# Fitting a nanobody to an acyl carrier protein

The surface covered by this nanobody was a mostly helical face of an acyl carrier protein from Bacteroidota, where nonpolar side chains lay beside acidic ones and a neighbouring loop.

Target sequence: MDNKKLKETIISVVEDFFEDELEIEFDKSVTDCKLFGGDGPLDSMSLVTLLVNLEEVIEDEFNISLVLANEKAMSRRTSPFSRLNYLIDFILEEIQNSNEK

Starting nanobody: QVQLQESGGGLVQPGGSLRLSCAASGRTSNVRGMSWFRQAPGKEREFVAVALAGTGITFYADSVQGRFTVSRDDAKNTVYLQMNSLKPEDTAVYYCAILMRRSRGKLRFYWGQGTQVTVSA

The predicted pose of the binder on its target:
Amino acid sequence: MDNKKLKETIISVVEDFFEDELEIEFDKSVTDCKLFGGDGPLDSMSLVTLLVNLEEVIEDEFNISLVLANEKAMSRRTSPFSRLNYLIDFILEEIQNSNEK
Amino acid sequence: QVQLQESGGGLVQPGGSLRLSCAASGRTSNVRGMSWFRQAPGKEREFVAVALAGTGITFYADSVQGRFTVSRDDAKNTVYLQMNSLKPEDTAVYYCAILMRRSRGKLRFYWGQGTQVTVSA
């Protein structure tokens, strides 16, 4: 599995979501981009929408099935969805765990 | 094109219950989630609850957790919102919104017309 390519794909989906659905400029050079919670740009429903988007794109491009929008993760309200780098790390961990078949 | 029809709103006393329904018709094969939002006078529209397709996982706003229950009837393409222990602050127009796949990697909300819920002594 090419983690660099996966990371680039996640960032691209988030960039497209910010620009297309939120109409917010996205700077992919910012490593500490706020997402959900606090004064971040995502509310609960836009977060769920982004997560479902990520699940579908990752399955299409890497043939990996993930459930990111799950009740356990959403009930915590902050991490891992609070910042882009936390989200990327969370997805990489979930994929590494699922690769054990 | 998808069409949404909400029903079940009305006037109810504090502590009462209502059940909202939203039936989806037309092109419904790409529905990924069915949800409820609400908008009180002079306030921004806010998320209430969602039921995701496939997994059936549900999420709720903190303000309604434990009082409201969202459920789906897939055969009827219908989402329900059971609202218990209603408070005056629950007064709002309630909107059904469905999350649909437009194309690969693109999702969009489609909104109903809304149904009024009024909680008043």

The target's helices contributed S44, M45, V48, T49, V52, N53, E55, E56, V57, D60, E71 and M74 to this face, and the loop added V67, A69 and N70. Residues are numbered sequentially along each chain, not by an antibody scheme.

All structures and effects described here came from computation, not from experiment. Each design was compared with the parent, meaning the best design up to that point. The first parent was the starting nanobody, which had no reliably modelled position on the target.

## 1. R104D

Mutant R104D, in the binder's CDR3, had its predicted binding preserved. The swap reversed a charge, but the aspartate made no lasting contact with the target, which may explain why it mattered little. The parent was kept.

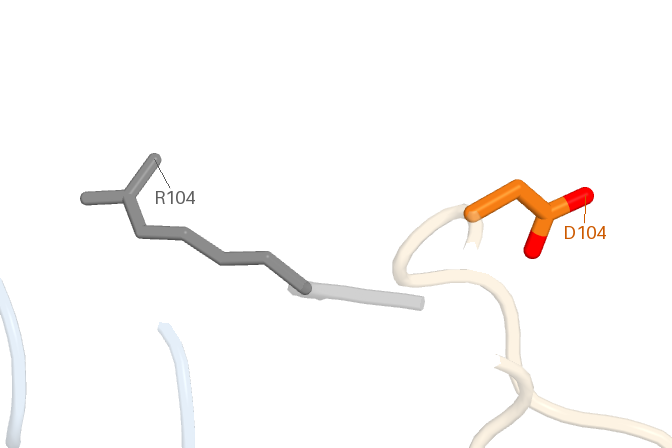
R104D, with the old binder laid onto the new pose and no target residue near enough to draw; close-ups show old side chains in gray, new ones in orange and target residues in blue. The close-ups each come from a single predicted structure, whose polar contacts are dashed; only those that persist from model to model count as bonds in the text.

## 2. L52E

L52E in CDR2 made the nanobody a worse predicted binder and was dropped. Neither version docked convincingly, so contacts could not explain the loss. Trading a nonpolar side chain for an acid may have been a poor match for a surface that was itself partly nonpolar and partly acidic.

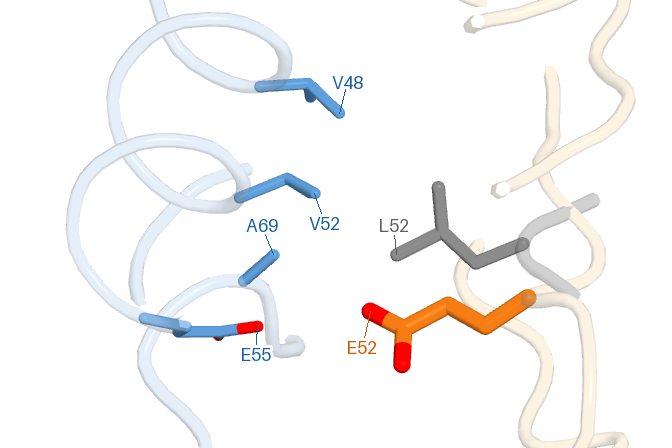
L52E with target residues V48, V52, E55 and A69.

## 3. R101Y/L107R

Relative to the parent, the CDR3 pair R101Y/L107R seemed to disfavor complex formation in the model. It removed a positive charge at one position and put one in place of a leucine at another. The pose stayed uncertain, neither swap could be blamed individually, and both were discarded.

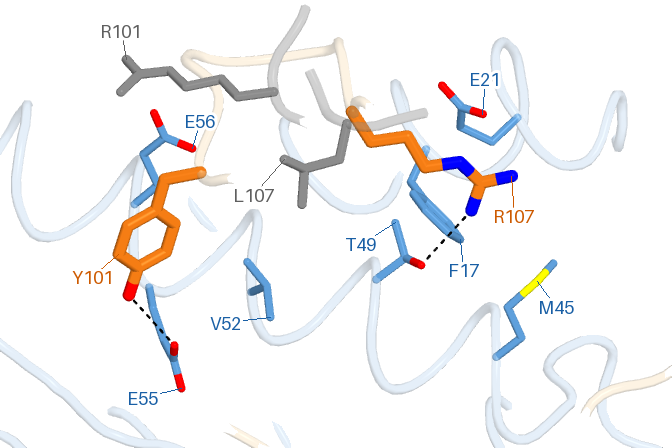
R101Y/L107R with target residues F17, E21, M45, T49, V52, E55 and E56.

## 4. R101V

R101V within CDR3 had a neutral influence on predicted binding. The valine only grazed the target's E56, with which it could form no charge pair. The unsettled parent offered no dependable arginine contact for comparison, and R101 was retained.

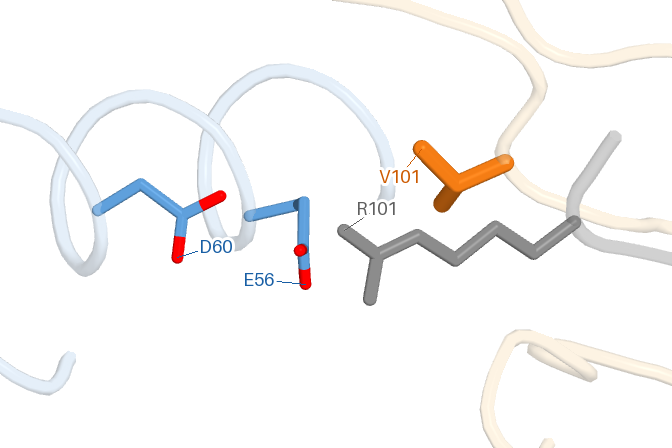
R101V with target residues E56 and D60.

## 5. L99E

L99E in CDR3 against the parent: the predicted advantage went to the parent. Neither had a trustworthy pose. Glutamate is costly to remove from water, so it would plausibly fit badly if this position needed to be buried.

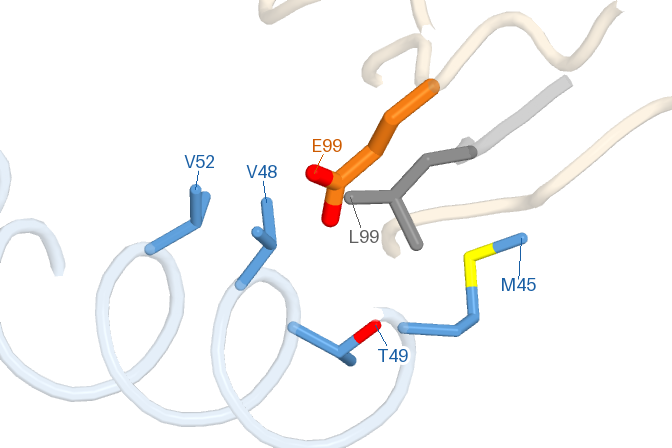
L99E with target residues M45, V48, T49 and V52.

## 6. T58K

Mutant T58K, in CDR2, kept about the same computed binding. The lysine brushed the target's E71 without forming a salt bridge. A positive charge near an acid was apparently not enough, and the swap was not adopted.

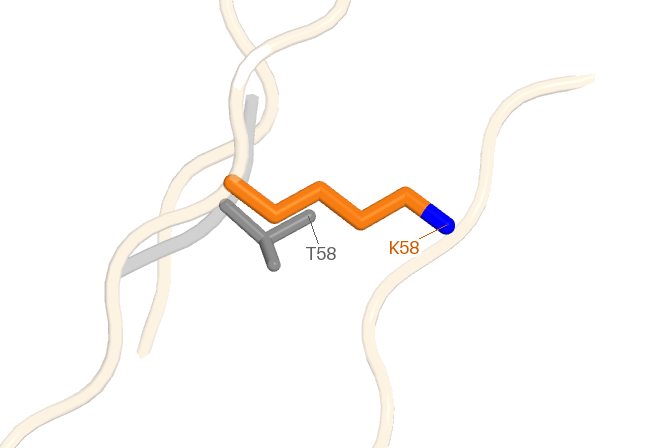
T58K, with no target residue close enough to be drawn.

## 7. L99Q

With L99Q, the nanobody was expected to bind worse, and the parent stayed. Again no reliable complex emerged. Since neutral glutamine lost ground just as glutamate had, the likelier problem was the loss of nonpolar leucine rather than charge alone.

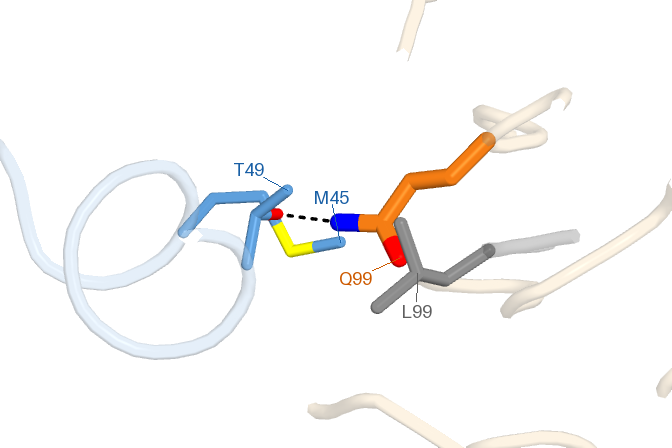
L99Q with target residues M45 and T49.

## 8. F59L

Compared with the parent, F59L in CDR2 appeared to favor the modelled complex. The nanobody now took up a defined position, with L59 resting against the target's V48, N70, E71 and M74. The smaller, more flexible leucine may have fitted this spot more easily than a rigid aromatic ring. This design became the parent.

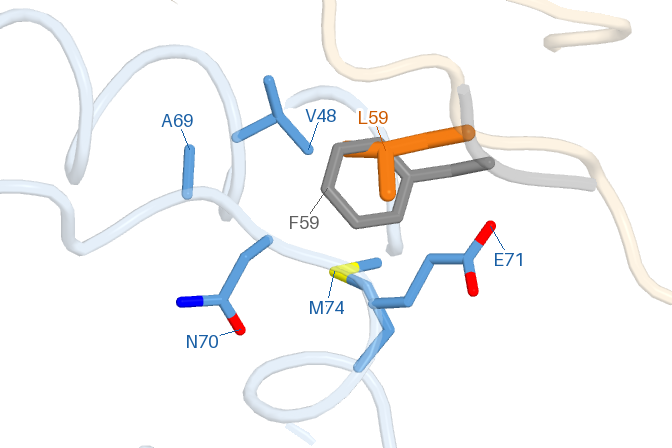
F59L with target residues V48, A69, N70, E71 and M74.

## 9. K106R

K106R within CDR3 strongly disfavored predicted binding and was rejected. In the parent, K106 formed a salt bridge with the target's D20, whereas the variant lost its defined pose altogether. Arginine kept the charge, so its broader, flatter tip may have been the difficulty, though the contacts did not account for so large a drop.

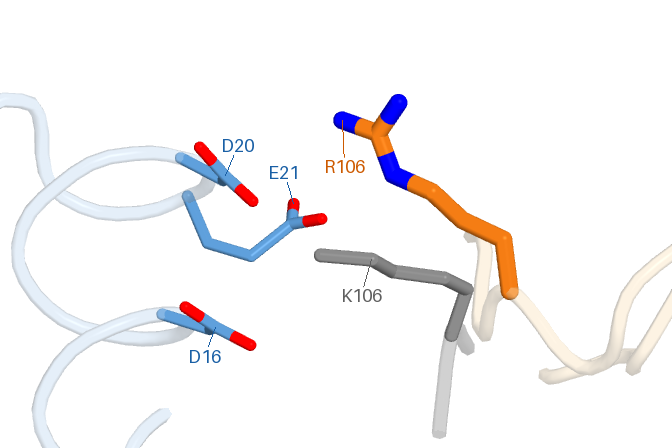
K106R, with the variant laid onto the earlier design's pose, beside target residues D16, D20 and E21.

## 10. T55S

T55S in CDR2 against the parent was a predicted tie. Threonine had leaned on the target's V67, and serine, a methyl group smaller, reached it only lightly. That contact seemed to contribute little, and the parent was unchanged.

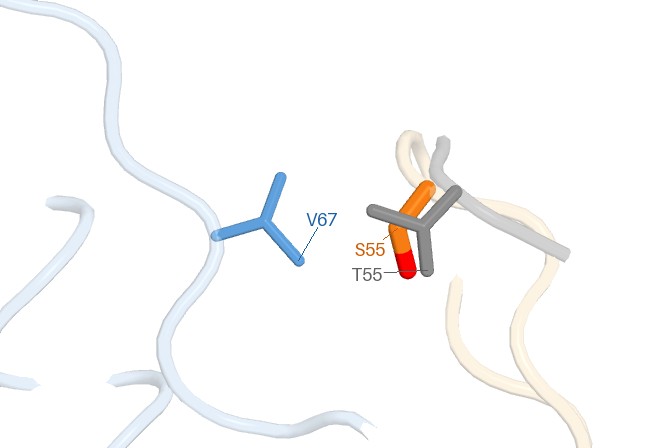
T55S with target residue V67.

## 11. R32P

Mutant R32P, in CDR1, showed diminished binding in the prediction and was set aside. R32 had lain against the target's E56 and formed a salt bridge with it; with proline, the docking became uncertain. Proline both removes the charge and restricts the backbone, and either could have contributed.

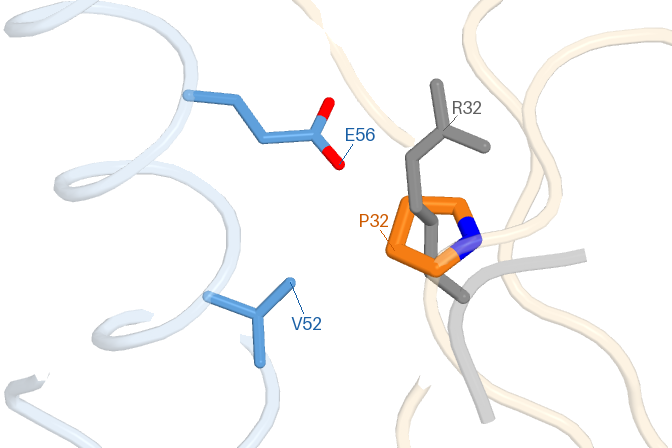
R32P with target residues V52 and E56.

## 12. R108K

R108K in CDR3 made no clear difference to how well the nanobody was predicted to bind. The arginine's salt bridge with the target's E21 disappeared, and lysine found no stable partner. This charge pair therefore looked dispensable, although the swap offered no gain and was not kept.

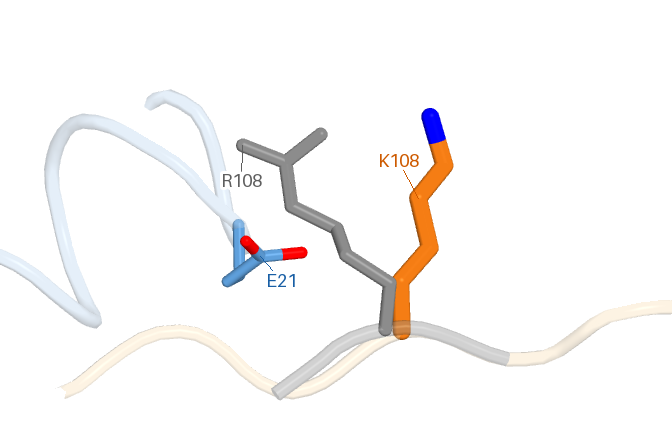
R108K with target residue E21.

## 13. R101G

Relative to the parent, R101G was computed to disfavor complex formation, so arginine stayed. R101 had formed salt bridges with the target's E56 and D60, and the glycine variant had no dependable pose. Valine had been tolerated here, but in a nanobody that had not yet settled. The loss could thus reflect the missing salt bridges, a looser CDR3 backbone, or both.

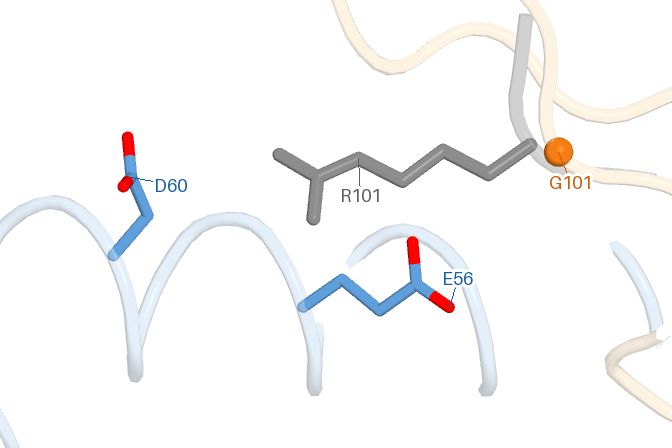
R101G with target residues E56 and D60.

## 14. G33L

G33L within CDR1 greatly favored predicted binding, and this design became the parent. Glycine had made no consistent contact, while leucine lightly touched the target's M45, V48 and T49.

Those touches seemed too slight to explain the gain, but the whole pose also shifted. The binder's N30 gained a hydrogen bond to E56, and its R32 gained packing against V52 and a salt bridge with E55. In exchange, binder T55 lost its packing with V67, L59 lost its packing with E71, and the G105 backbone gave up a hydrogen bond to N53. The added bulk probably helped by reseating the nanobody on the helical face.

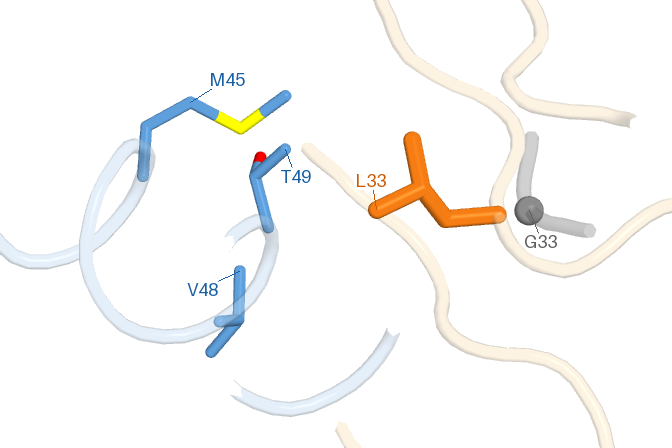
G33L with target residues M45, V48 and T49.

## 15. F109G

F109G in CDR3 against the parent: the parent held a large predicted advantage and was kept. F109 had covered the target's M45 and T49, and without its ring no convincing pose remained. Glycine presumably left this largely nonpolar spot unfilled and may also have loosened the loop.

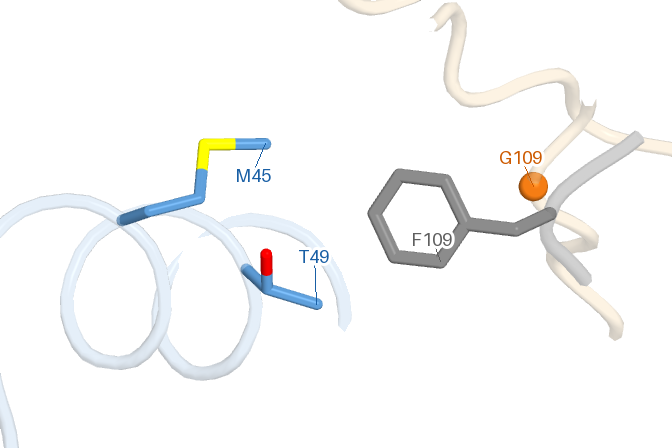
F109G with target residues M45 and T49.

## 16. T55S/I57L

The CDR2 double mutant T55S/I57L had enhanced predicted binding and became the parent. T55 had only skimmed the target's V67 and A69, whereas S55 hydrogen-bonded to the A69 backbone and sat against N70. L57 kept isoleucine's contacts with N70 and E71, and the binder's L52 gained packing against A69.

Both swaps removed a branch close to the backbone, which may have let CDR2 settle onto the target's loop. T55S alone had been neutral in an earlier parent and I57L was never tried alone, so the credit belonged to the pair.

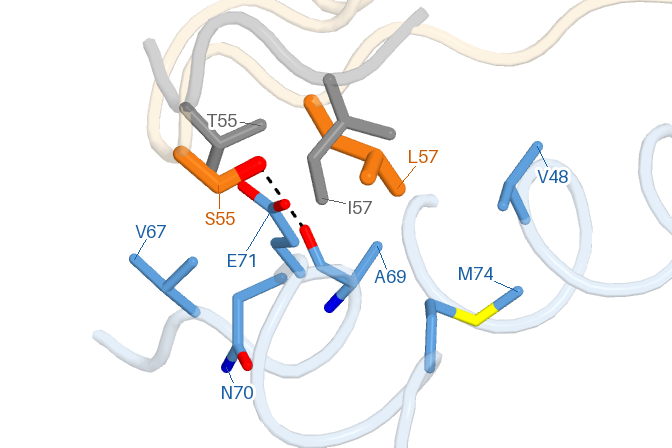
T55S/I57L with target residues V48, V67, A69, N70, E71 and M74.

## 17. L107R

L107R, this time alone, made the nanobody bind worse in the model and was dropped. Leucine had nestled against the target's V52, N53 and E56. Arginine kept the N53 contact and formed a salt bridge with E56, but lost the packing against V52. The binder's R104 also lost its salt bridge with D60, and the G105 backbone lost its hydrogen bond to E56. The new charge pair apparently did not repay these losses.

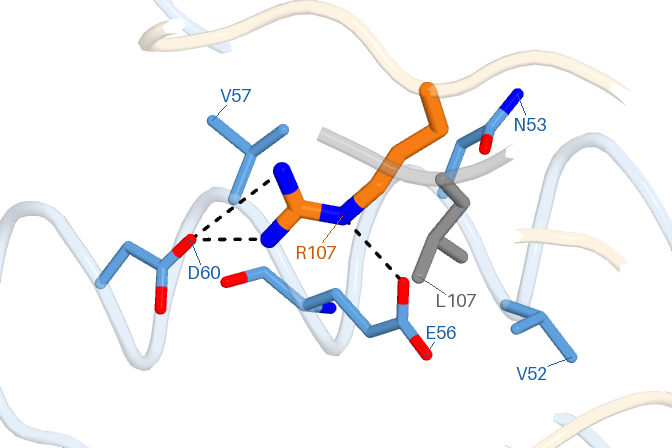
L107R with target residues V52, N53, E56, V57 and D60.

## What this target wants from a binder

The best design was the sixteenth, which carried G33L/T55S/I57L/F59L. It had a confidently modelled interface and was predicted to bind far better than the starting nanobody.

Final nanobody: QVQLQESGGGLVQPGGSLRLSCAASGRTSNVRLMSWFRQAPGKEREFVAVALAGSGLTLYADSVQGRFTVSRDDAKNTVYLQMNSLKPEDTAVYYCAILMRRSRGKLRFYWGQGTQVTVSA

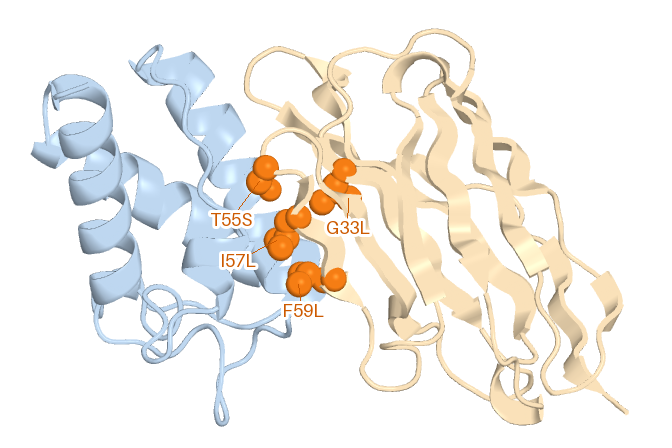
The whole final complex, with the target in pale blue, the binder in pale orange and the side chains that differ from the start as orange spheres.

The predictions favored nonpolar side chains over the target's M45, V48, T49 and V52. The binder's framework F37 and F47 joined its V50 and F109 around M45, while its L52, L99 and L107 met V52. Leucine was preferred to glycine at binder position 33, and to phenylalanine at position 59, where it finally rested on S44 and V48.

Along the target's acidic edge, the predicted interface relied on arginines: binder R32 paired with E55 and E56, R101 with E56, and R104 with D60, although R104 had been replaceable before the pose settled. The binder's G105 added a backbone hydrogen bond to E56. At the target's loop, the favored combination was a small hydroxyl side chain at binder position 55, bonding to the A69 backbone, and leucine at 57, lying against N70 and E71.

The predictions argued against polar or charged replacements for the binder's L52, L99 and L107, against glycine at 101 or 109, and against proline at 32. Even the conservative K106R fared badly in the parent where it was tried. Overall, they favored a well-covered nonpolar patch, with positive charges placed where they reached the target's acids without displacing that packing.